Engineer: The target is the ribosomal protein eL8/eL30/eS12/Gadd45 domain-containing protein from the Mycoplasma mycoides group.

Target sequence: MQKDKLLKAIGMAYTSNNLITGFRLLEEIKLKKVKFVILSSDMGLAQQKKYINKCLSRNIECVFNVLTKQELSKACGKDILVAIGLKDDNFIKLIKSNL

Starting antibody Fv, numbered sequentially along each chain: VH: EVQLVESGGGLVQPGGSLRLSCAASGFKIFFLVMNWVRQAPGKGLEWVGEITLYNGKYTTHYAESVKGRFTISRDDSKNSLYLQMNSLKTEDTAVYYCARLRYSVIFNYDPAYRKYPWGQGTTVTVSS VL: DIVMTQTPLSLSVTPGQPASISCKSSQSLLNSRGKNLLNWVLQKPGQSPQRLIYEASNRDSGVPDRFSGSGSGTDFTLKISRVEAEDVGVYYCMQTLGLITFGQGTKLEIK

Here is the predicted structure of the unmutated complex.
Amino acid sequence: MQKDKLLKAIGMAYTSNNLITGFRLLEEIKLKKVKFVILSSDMGLAQQKKYINKCLSRNIECVFNVLTKQELSKACGKDILVAIGLKDDNFIKLIKSNL
Amino acid sequence: EVQLVESGGGLVQPGGSLRLSCAASGFKIFFLVMNWVRQAPGKGLEWVGEITLYNGKYTTHYAESVKGRFTISRDDSKNSLYLQMNSLKTEDTAVYYCARLRYSVIFNYDPAYRKYPWGQGTTVTVSS
Amino acid sequence: DIVMTQTPLSLSVTPGQPASISCKSSQSLLNSRGKNLLNWVLQKPGQSPQRLIYEASNRDSGVPDRFSGSGSGTDFTLKISRVEAEDVGVYYCMQTLGLITFGQGTKLEIK
Repeated sequence: MQKDKLLKAIGMAYTSNNLITGFRLLEEIKLKKVKFVILSSDMGLAQQKKYINKCLSRNIECVFNVLTKQELSKACGKDILVAIGLKDDNFIKLIKSNL
Repeated sequence: EVQLVESGGGLVQPGGSLRLSCAASGFKIFFLVMNWVRQAPGKGLEWVGEITLYNGKYTTHYAESVKGRFTISRDDSKNSLYLQMNSLKTEDTAVYYCARLRYSVIFNYDPAYRKYPWGQGTTVTVSS
Repeated sequence: DIVMTQTPLSLSVTPGQPASISCKSSQSLLNSRGKNLLNWVLQKPGQSPQRLIYEASNRDSGVPDRFSGSGSGTDFTLKISRVEAEDVGVYYCMQTLGLITFGQGTKLEIK
């Protein structure tokens, strides 16, 4: 894993309005408006299972145990982020290449 | 260190019941499709069934030969998979394996989740 | 159910020589994303099964490169370029497109 490159890619996606974050992420997953999800490794277990269940039932690729809440938040220069979603194929490819 | 360990096999009479357990270690099963596969003496592999999480509920599928008699369940807090076998027949005599056989869209980039383990098997003998 | 048919059911090979095992499915194993959901599994004597090949042609980690898988749709082949003594066992094809089914198995022996 190339963590510095991964965090830069996430930051670029964020500043270009290509990240889905916050309380709307679960709804966007439910509607299949996202194609790839990153869950923070230190989010609460109940919340983690909730996201995983949504991704499984929508056949949406989801990764966990890669980045902490703090790492995600730092990459975006913002508030604490527990999870992020993406729908742009180019950003998904770039992020996956650094995993 | 990824491991599946089956237990609960033994000798049972036709019409009897038996419950098999499968304990997973080195990885978590709650987001995975987990399977039971059996192998009769001197025969090939036969899929028995699977359990997955779908829409917040466990969904199971079974081979026709066991449907209505066998029930798969799991306990994610114990990281364990179970096979309840009822109305056993002599043709159910086999070594029973638990295994991970299907790809998951849920990734953990821990190397443990790149593995598709099978357990060592537990023997069920159905005989009068 | 998807029926999987292997040939031959038994194969006796001189060490160092190639071996080839065929697997045919009763319907296409190609999914909507263009992947053939065909796997090859080896059960060595006295051992549990282990996966060798996934998606028809991808080797699992630690599987020697003398093993190769090919094919698409309904016709698949496992090849061993140079058979070694450690390759003895029973080879199964297994599909994961529908409810999981196995071929009958091919027993590989050294002569």

Analyst: All structures and binding effects here are computed predictions, not measurements.

Engineer: Will the target be bound less tightly after heavy F31P with heavy I106T?

Analyst: Yes, far less tightly, by prediction. In the parent, our best design so far, heavy F31 in CDR-H1 rests against target F64, and heavy I106 in CDR-H3 against target I52, L56, C62 and F64. The variant cannot be placed reliably. Both replacements probably strip cover from this hydrophobic patch, but their effects cannot be separated.

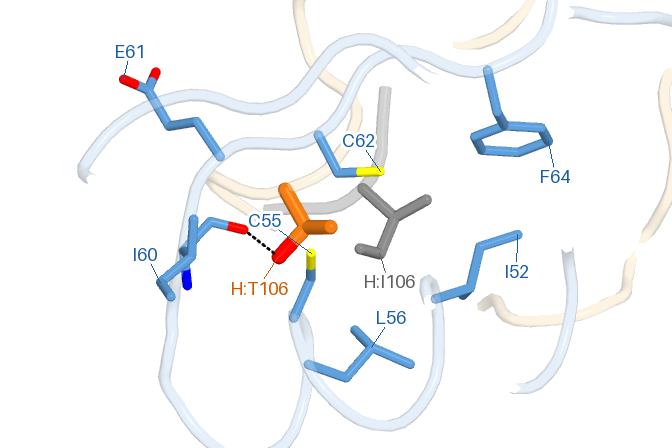
Heavy I106T, with the old side chain gray, the new one orange and target residues, including I52, L56 and F64, blue. These views use one predicted model apiece and draw its polar contacts as dashes; the text goes by what most predictions agree on, which may be fewer bonds.

Engineer: What verdict would you give heavy F31M?

Analyst: Unfavourable; predicted binding drops sharply, and no dependable pose emerges. Methionine is hydrophobic but flexible, so the flat ring that meets target F64 in the parent may be what matters.

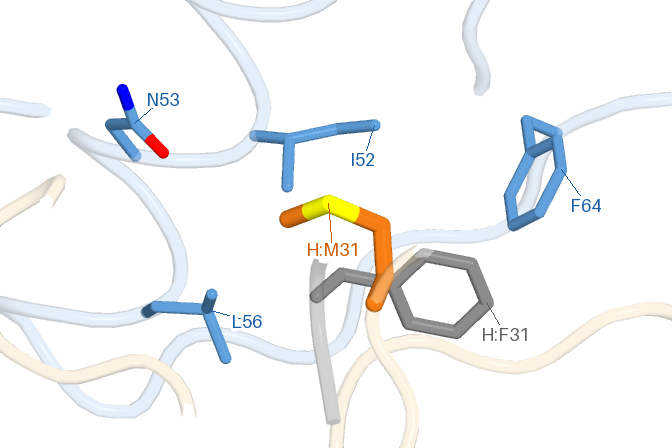
Heavy F31M near target I52, L56 and F64.

Engineer: Choose one label for heavy N55T with heavy N108T: beneficial, detrimental, or neutral.

Analyst: Detrimental, as modelled. In the parent, heavy N55 in CDR-H2 hydrogen-bonds to target S57, and heavy N108 in CDR-H3 lies against target F64 and N65. Threonine's shorter, branched side chain may fit one or both sites poorly, though the variant's placement is uncertain.

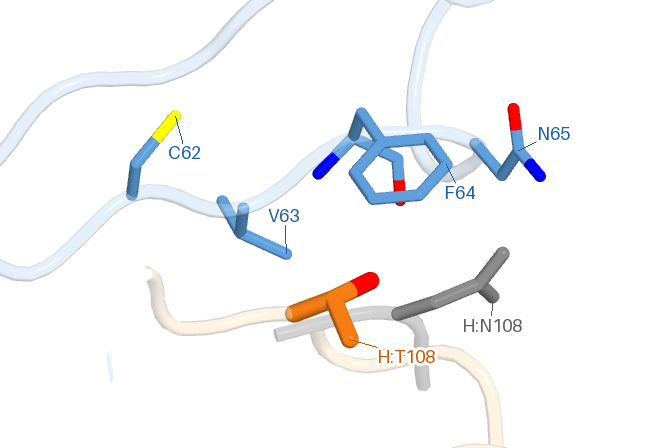
Heavy N108T, laid onto the parent's pose, near target F64 and N65.

Engineer: Is heavy N55A with heavy V105N predicted to improve on the parent?

Analyst: No, it is a setback, with no trustworthy pose. Alanine cannot keep the side-chain hydrogen bond to target S57. Heavy V105 in CDR-H3 nestles among target L56, N59, I60 and E61 and pairs backbones with target C62; burying a polar amide there could be costly.

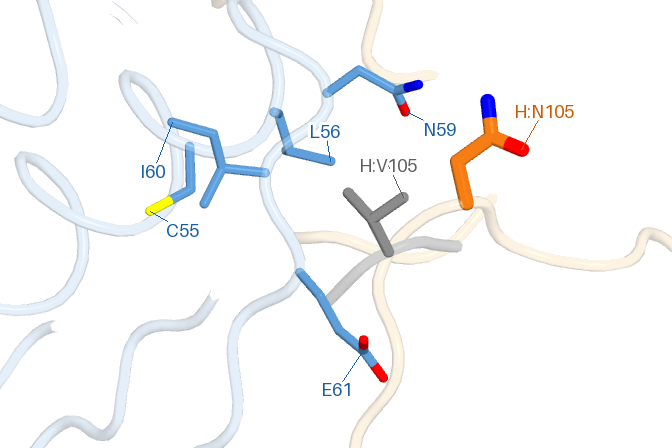
Heavy V105N near target L56, N59, I60 and E61.

Engineer: Will binding be weaker after heavy V105N with heavy Y109P?

Analyst: Yes, it is predicted to be much weaker. Besides losing the valine, the variant gives up the CDR-H3 ring that touches target V63 and L99. Proline also restricts the backbone and removes its amide hydrogen, which may disturb the loop. The new contacts are too uncertain to tell.

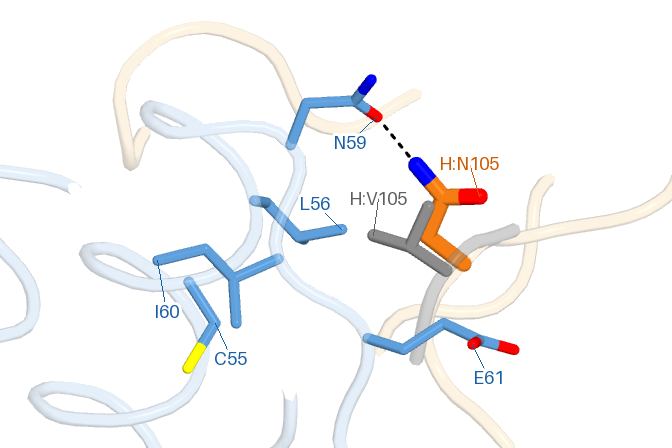
Heavy V105N beside target C55, L56 and I60.

Engineer: What is your verdict on heavy F31I?

Analyst: Unfavourable; computed binding falls steeply, without a reliable pose. Like methionine, isoleucine fails to stand in for the ring against target F64, suggesting that hydrophobicity alone is insufficient. The starting design remains the parent.

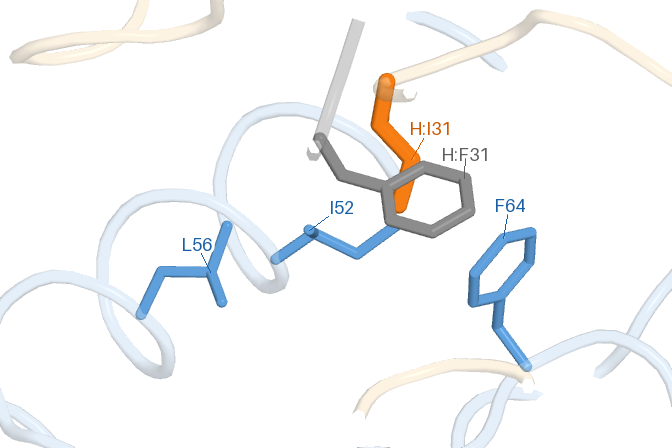
Heavy F31I near target I52, L56 and F64.

Engineer: Is heavy N55D beneficial, detrimental, or neutral?

Analyst: Beneficial, by prediction. The hydrogen bond to target S57 gives way to a salt bridge with target K54, and heavy N108 gains a hydrogen bond to target N65. Aspartate keeps asparagine's size while adding a negative charge, which plausibly suits the nearby lysine. This becomes the parent.

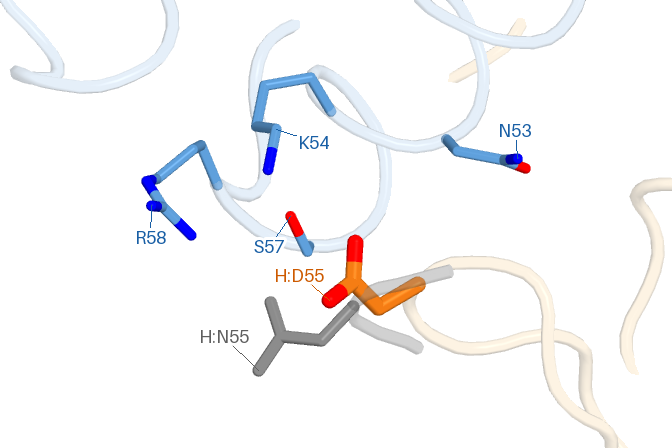
Heavy N55D near target K54, S57 and R58.

Engineer: Is heavy L53V with heavy Y109N expected to be an improvement?

Analyst: Yes, an improvement, and both carry forward. In CDR-H2, heavy L53 grazes target N53 and L56, while valine grazes only the latter. Heavy Y109 touches just target V66 in the parent; asparagine meets target V63, V66 and L99 and adds a backbone hydrogen bond with target F64. Longer pairing along that strand may help, but this step isolates neither replacement.

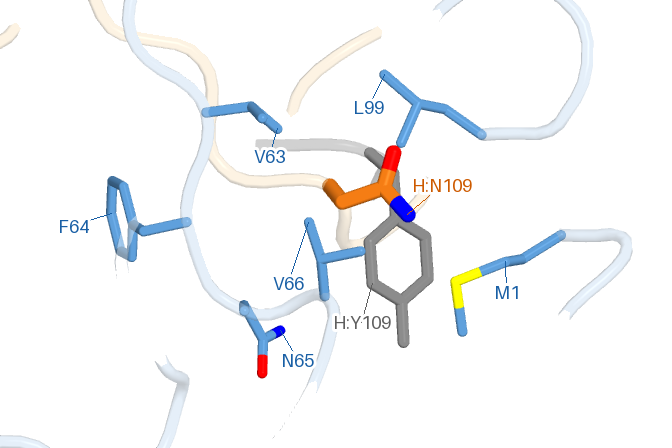
Heavy Y109N near target V63, F64, V66 and L99.

Engineer: Will the target be held less tightly after heavy F30E with heavy V105Y?

Analyst: Yes, far less tightly in the model. Heavy F30 in CDR-H1 has no persistent contact in this parent, and glutamate gains a salt bridge with target K49. Tyrosine, however, keeps the backbone bond but loses valine's contacts with target L56 and I60, while light R33 loses its hydrogen bond to the target N59 backbone. The ring may be too bulky for valine's niche.

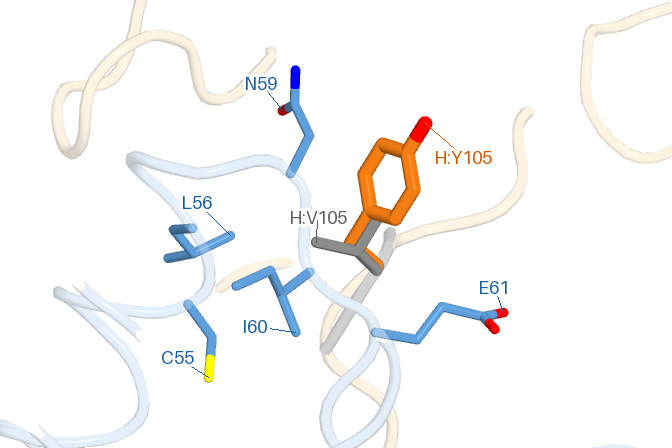
Heavy V105Y near target L56, N59, I60 and E61.

Engineer: How would you judge heavy D110P with light R33Q?

Analyst: Unfavourable; predicted binding goes far down. In CDR-H3, proline trades a faint contact with target N65 for packing against target V66. In CDR-L1, arginine bonds to the target N59 backbone and leans on target E61, whereas the shorter, neutral glutamine only brushes target N59. Heavy N108 and N109 also lose their hydrogen bonds to the target, so both ends of the strand contact appear loosened.

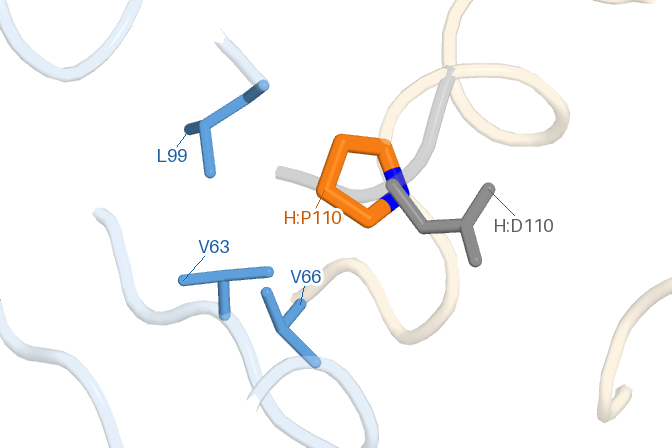
Heavy D110P, with the parent laid onto the new pose, near target V63, V66 and L99.

Engineer: Which label fits heavy V53L: beneficial, detrimental, or neutral?

Analyst: Strongly detrimental, as computed. Valine skims target L56, and leucine skims target N53 and L56. These slight contacts do not explain so large a loss.

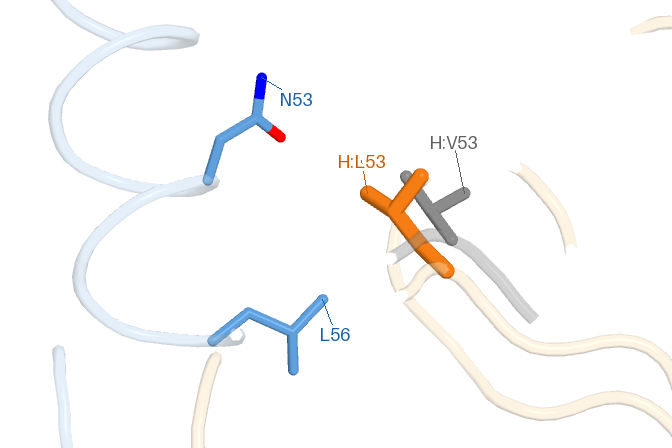
Heavy V53L near target N53 and L56.

Engineer: Is heavy V53L together with heavy F107I predicted to beat the parent?

Analyst: Yes, it is an improvement and the new parent. Leucine now settles against target L56. In CDR-H3, isoleucine keeps phenylalanine's backbone bonds with target C62 and F64 and its contact with target V63, and adds target E61. Since heavy V53L alone does badly, heavy F107I earns the credit in this background, perhaps because a smaller, beta-branched residue suits strand pairing.

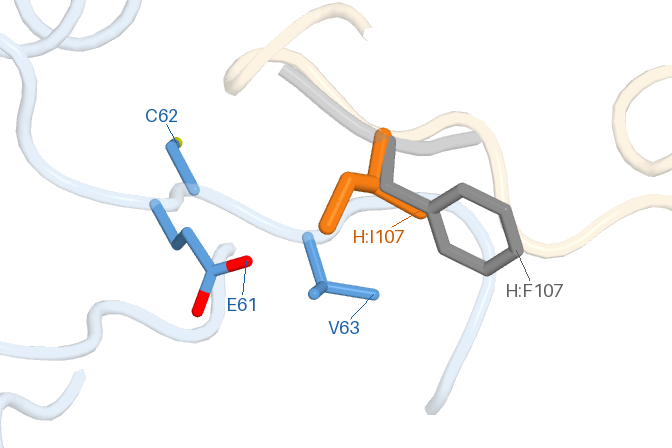
Heavy F107I near target E61, C62 and V63.

Engineer: Will binding be looser after heavy I107N with heavy N108V?

Analyst: Yes, it is expected to be much looser. Heavy N107 retains only the backbone bond with target C62. Heavy V108 loses the packing against target F64 and merely brushes target N65, with no amide to bond to it. The binder shifts, bringing heavy F31 onto target F64 but breaking the hydrogen bond from heavy Y103 to target E61. The strand seems to prefer the parent's order, hydrophobic then polar.

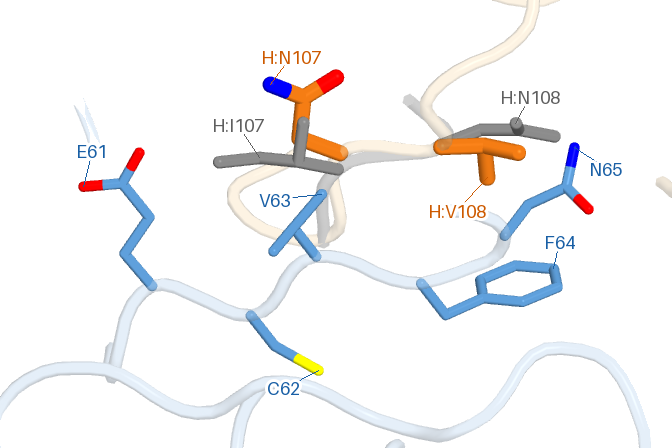
Heavy I107N and N108V along target E61 through N65.

Engineer: What verdict goes to heavy Y103R with light R33G?

Analyst: Unfavourable; modelled binding goes down. In CDR-H3, arginine turns tyrosine's hydrogen bond with target E61 into a salt bridge, but sits near the positive target K96. Glycine drops light R33's hydrogen bonds to target N59, and packing elsewhere shows gains and a loss. Repulsion, the lost bonds or both may outweigh the bridge.

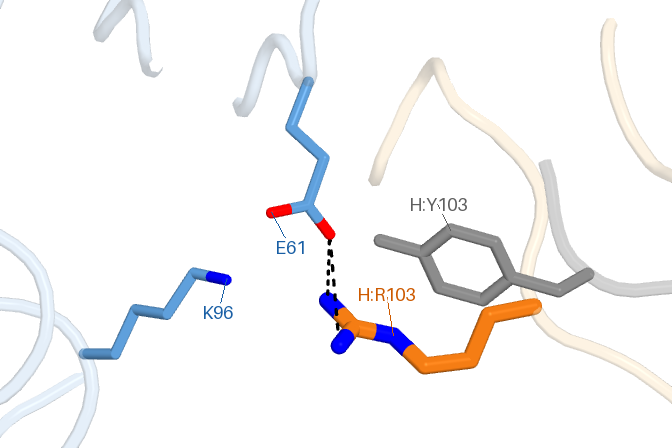
Heavy Y103R near target E61 and K96.

Engineer: Would you call heavy N109F beneficial, detrimental, or neutral?

Analyst: Detrimental, according to the prediction. Phenylalanine keeps the contacts with target V63, V66 and L99 and the backbone bond with target F64, and heavy F30, F31 and I106 even gain packing. The contacts leave this loss unexplained.

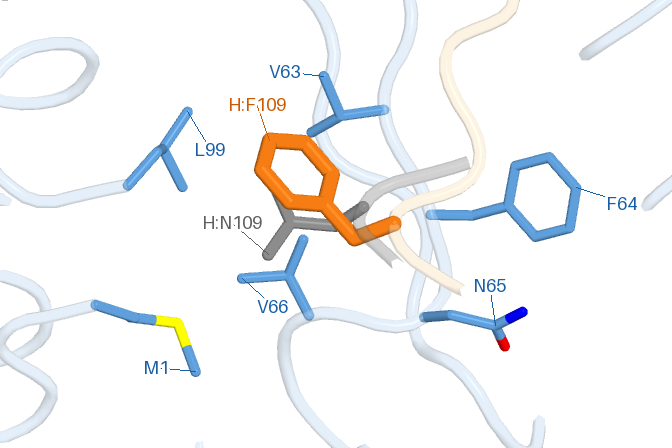
Heavy N109F near target V63, F64, V66 and L99.

Engineer: Is heavy V105H with light R33I a predicted improvement?

Analyst: No, a step backward. Histidine keeps the backbone bond with target C62 and hydrogen-bonds to target N59, but gives up valine's contacts with target L56, I60 and E61. Isoleucine cannot supply arginine's hydrogen bonds to target N59 and makes no lasting contact. Either replacement could be responsible.

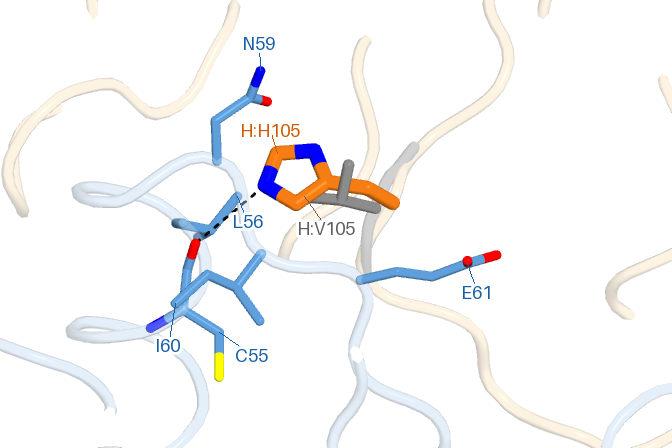
Heavy V105H near target L56, N59, I60 and E61.

Engineer: Which design is best overall?

Analyst: The one from step twelve, which differs from the start by heavy N55D, F107I and Y109N. It is predicted to bind far better than the start, with a confidently modelled interface.

Its sequence: VH: EVQLVESGGGLVQPGGSLRLSCAASGFKIFFLVMNWVRQAPGKGLEWVGEITLYDGKYTTHYAESVKGRFTISRDDSKNSLYLQMNSLKTEDTAVYYCARLRYSVIINNDPAYRKYPWGQGTTVTVSS VL: DIVMTQTPLSLSVTPGQPASISCKSSQSLLNSRGKNLLNWVLQKPGQSPQRLIYEASNRDSGVPDRFSGSGSGTDFTLKISRVEAEDVGVYYCMQTLGLITFGQGTKLEIK

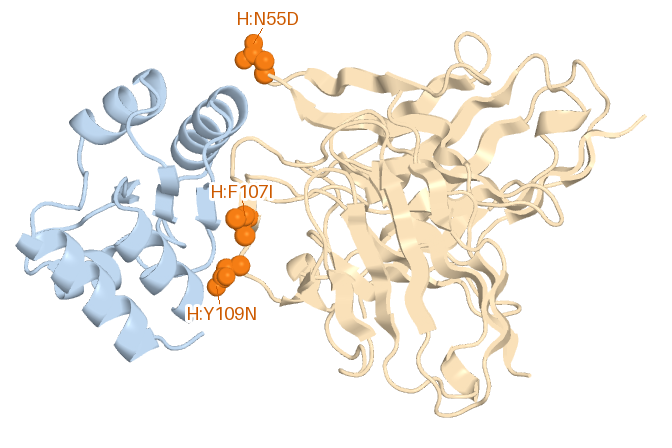
The whole final complex, target pale blue and binder pale orange, with side chains that differ from the start as orange spheres.

Engineer: What does this target want from a binder?

Analyst: The predictions favour a CDR-H3 that pairs with the target strand, through backbone bonds from heavy 105, 107 and 109 to target C62 and F64. They favour compact hydrophobic side chains at heavy V105, I106 and I107, covering that strand and the helix at target I52 and L56, followed by small polar amides at heavy N108 and N109.

Around that core, they favour phenylalanine at heavy 31, which ends up against target I52, and hydrogen-bond donors at heavy Y103 and light R33 for target E61 and N59, although those two are only ever replaced in paired changes. Aspartate is preferred at heavy 55, though its salt bridge is not among the final contacts, and the choice at heavy 53 depends on the surrounding sequence.

They disfavour methionine or isoleucine at heavy 31 and phenylalanine at heavy 109. Paired replacements also argue against polar or bulky residues at heavy 105, polar ones at heavy 106 and 107, proline in these contact loops, and gaining a salt bridge while giving up existing packing and hydrogen bonds.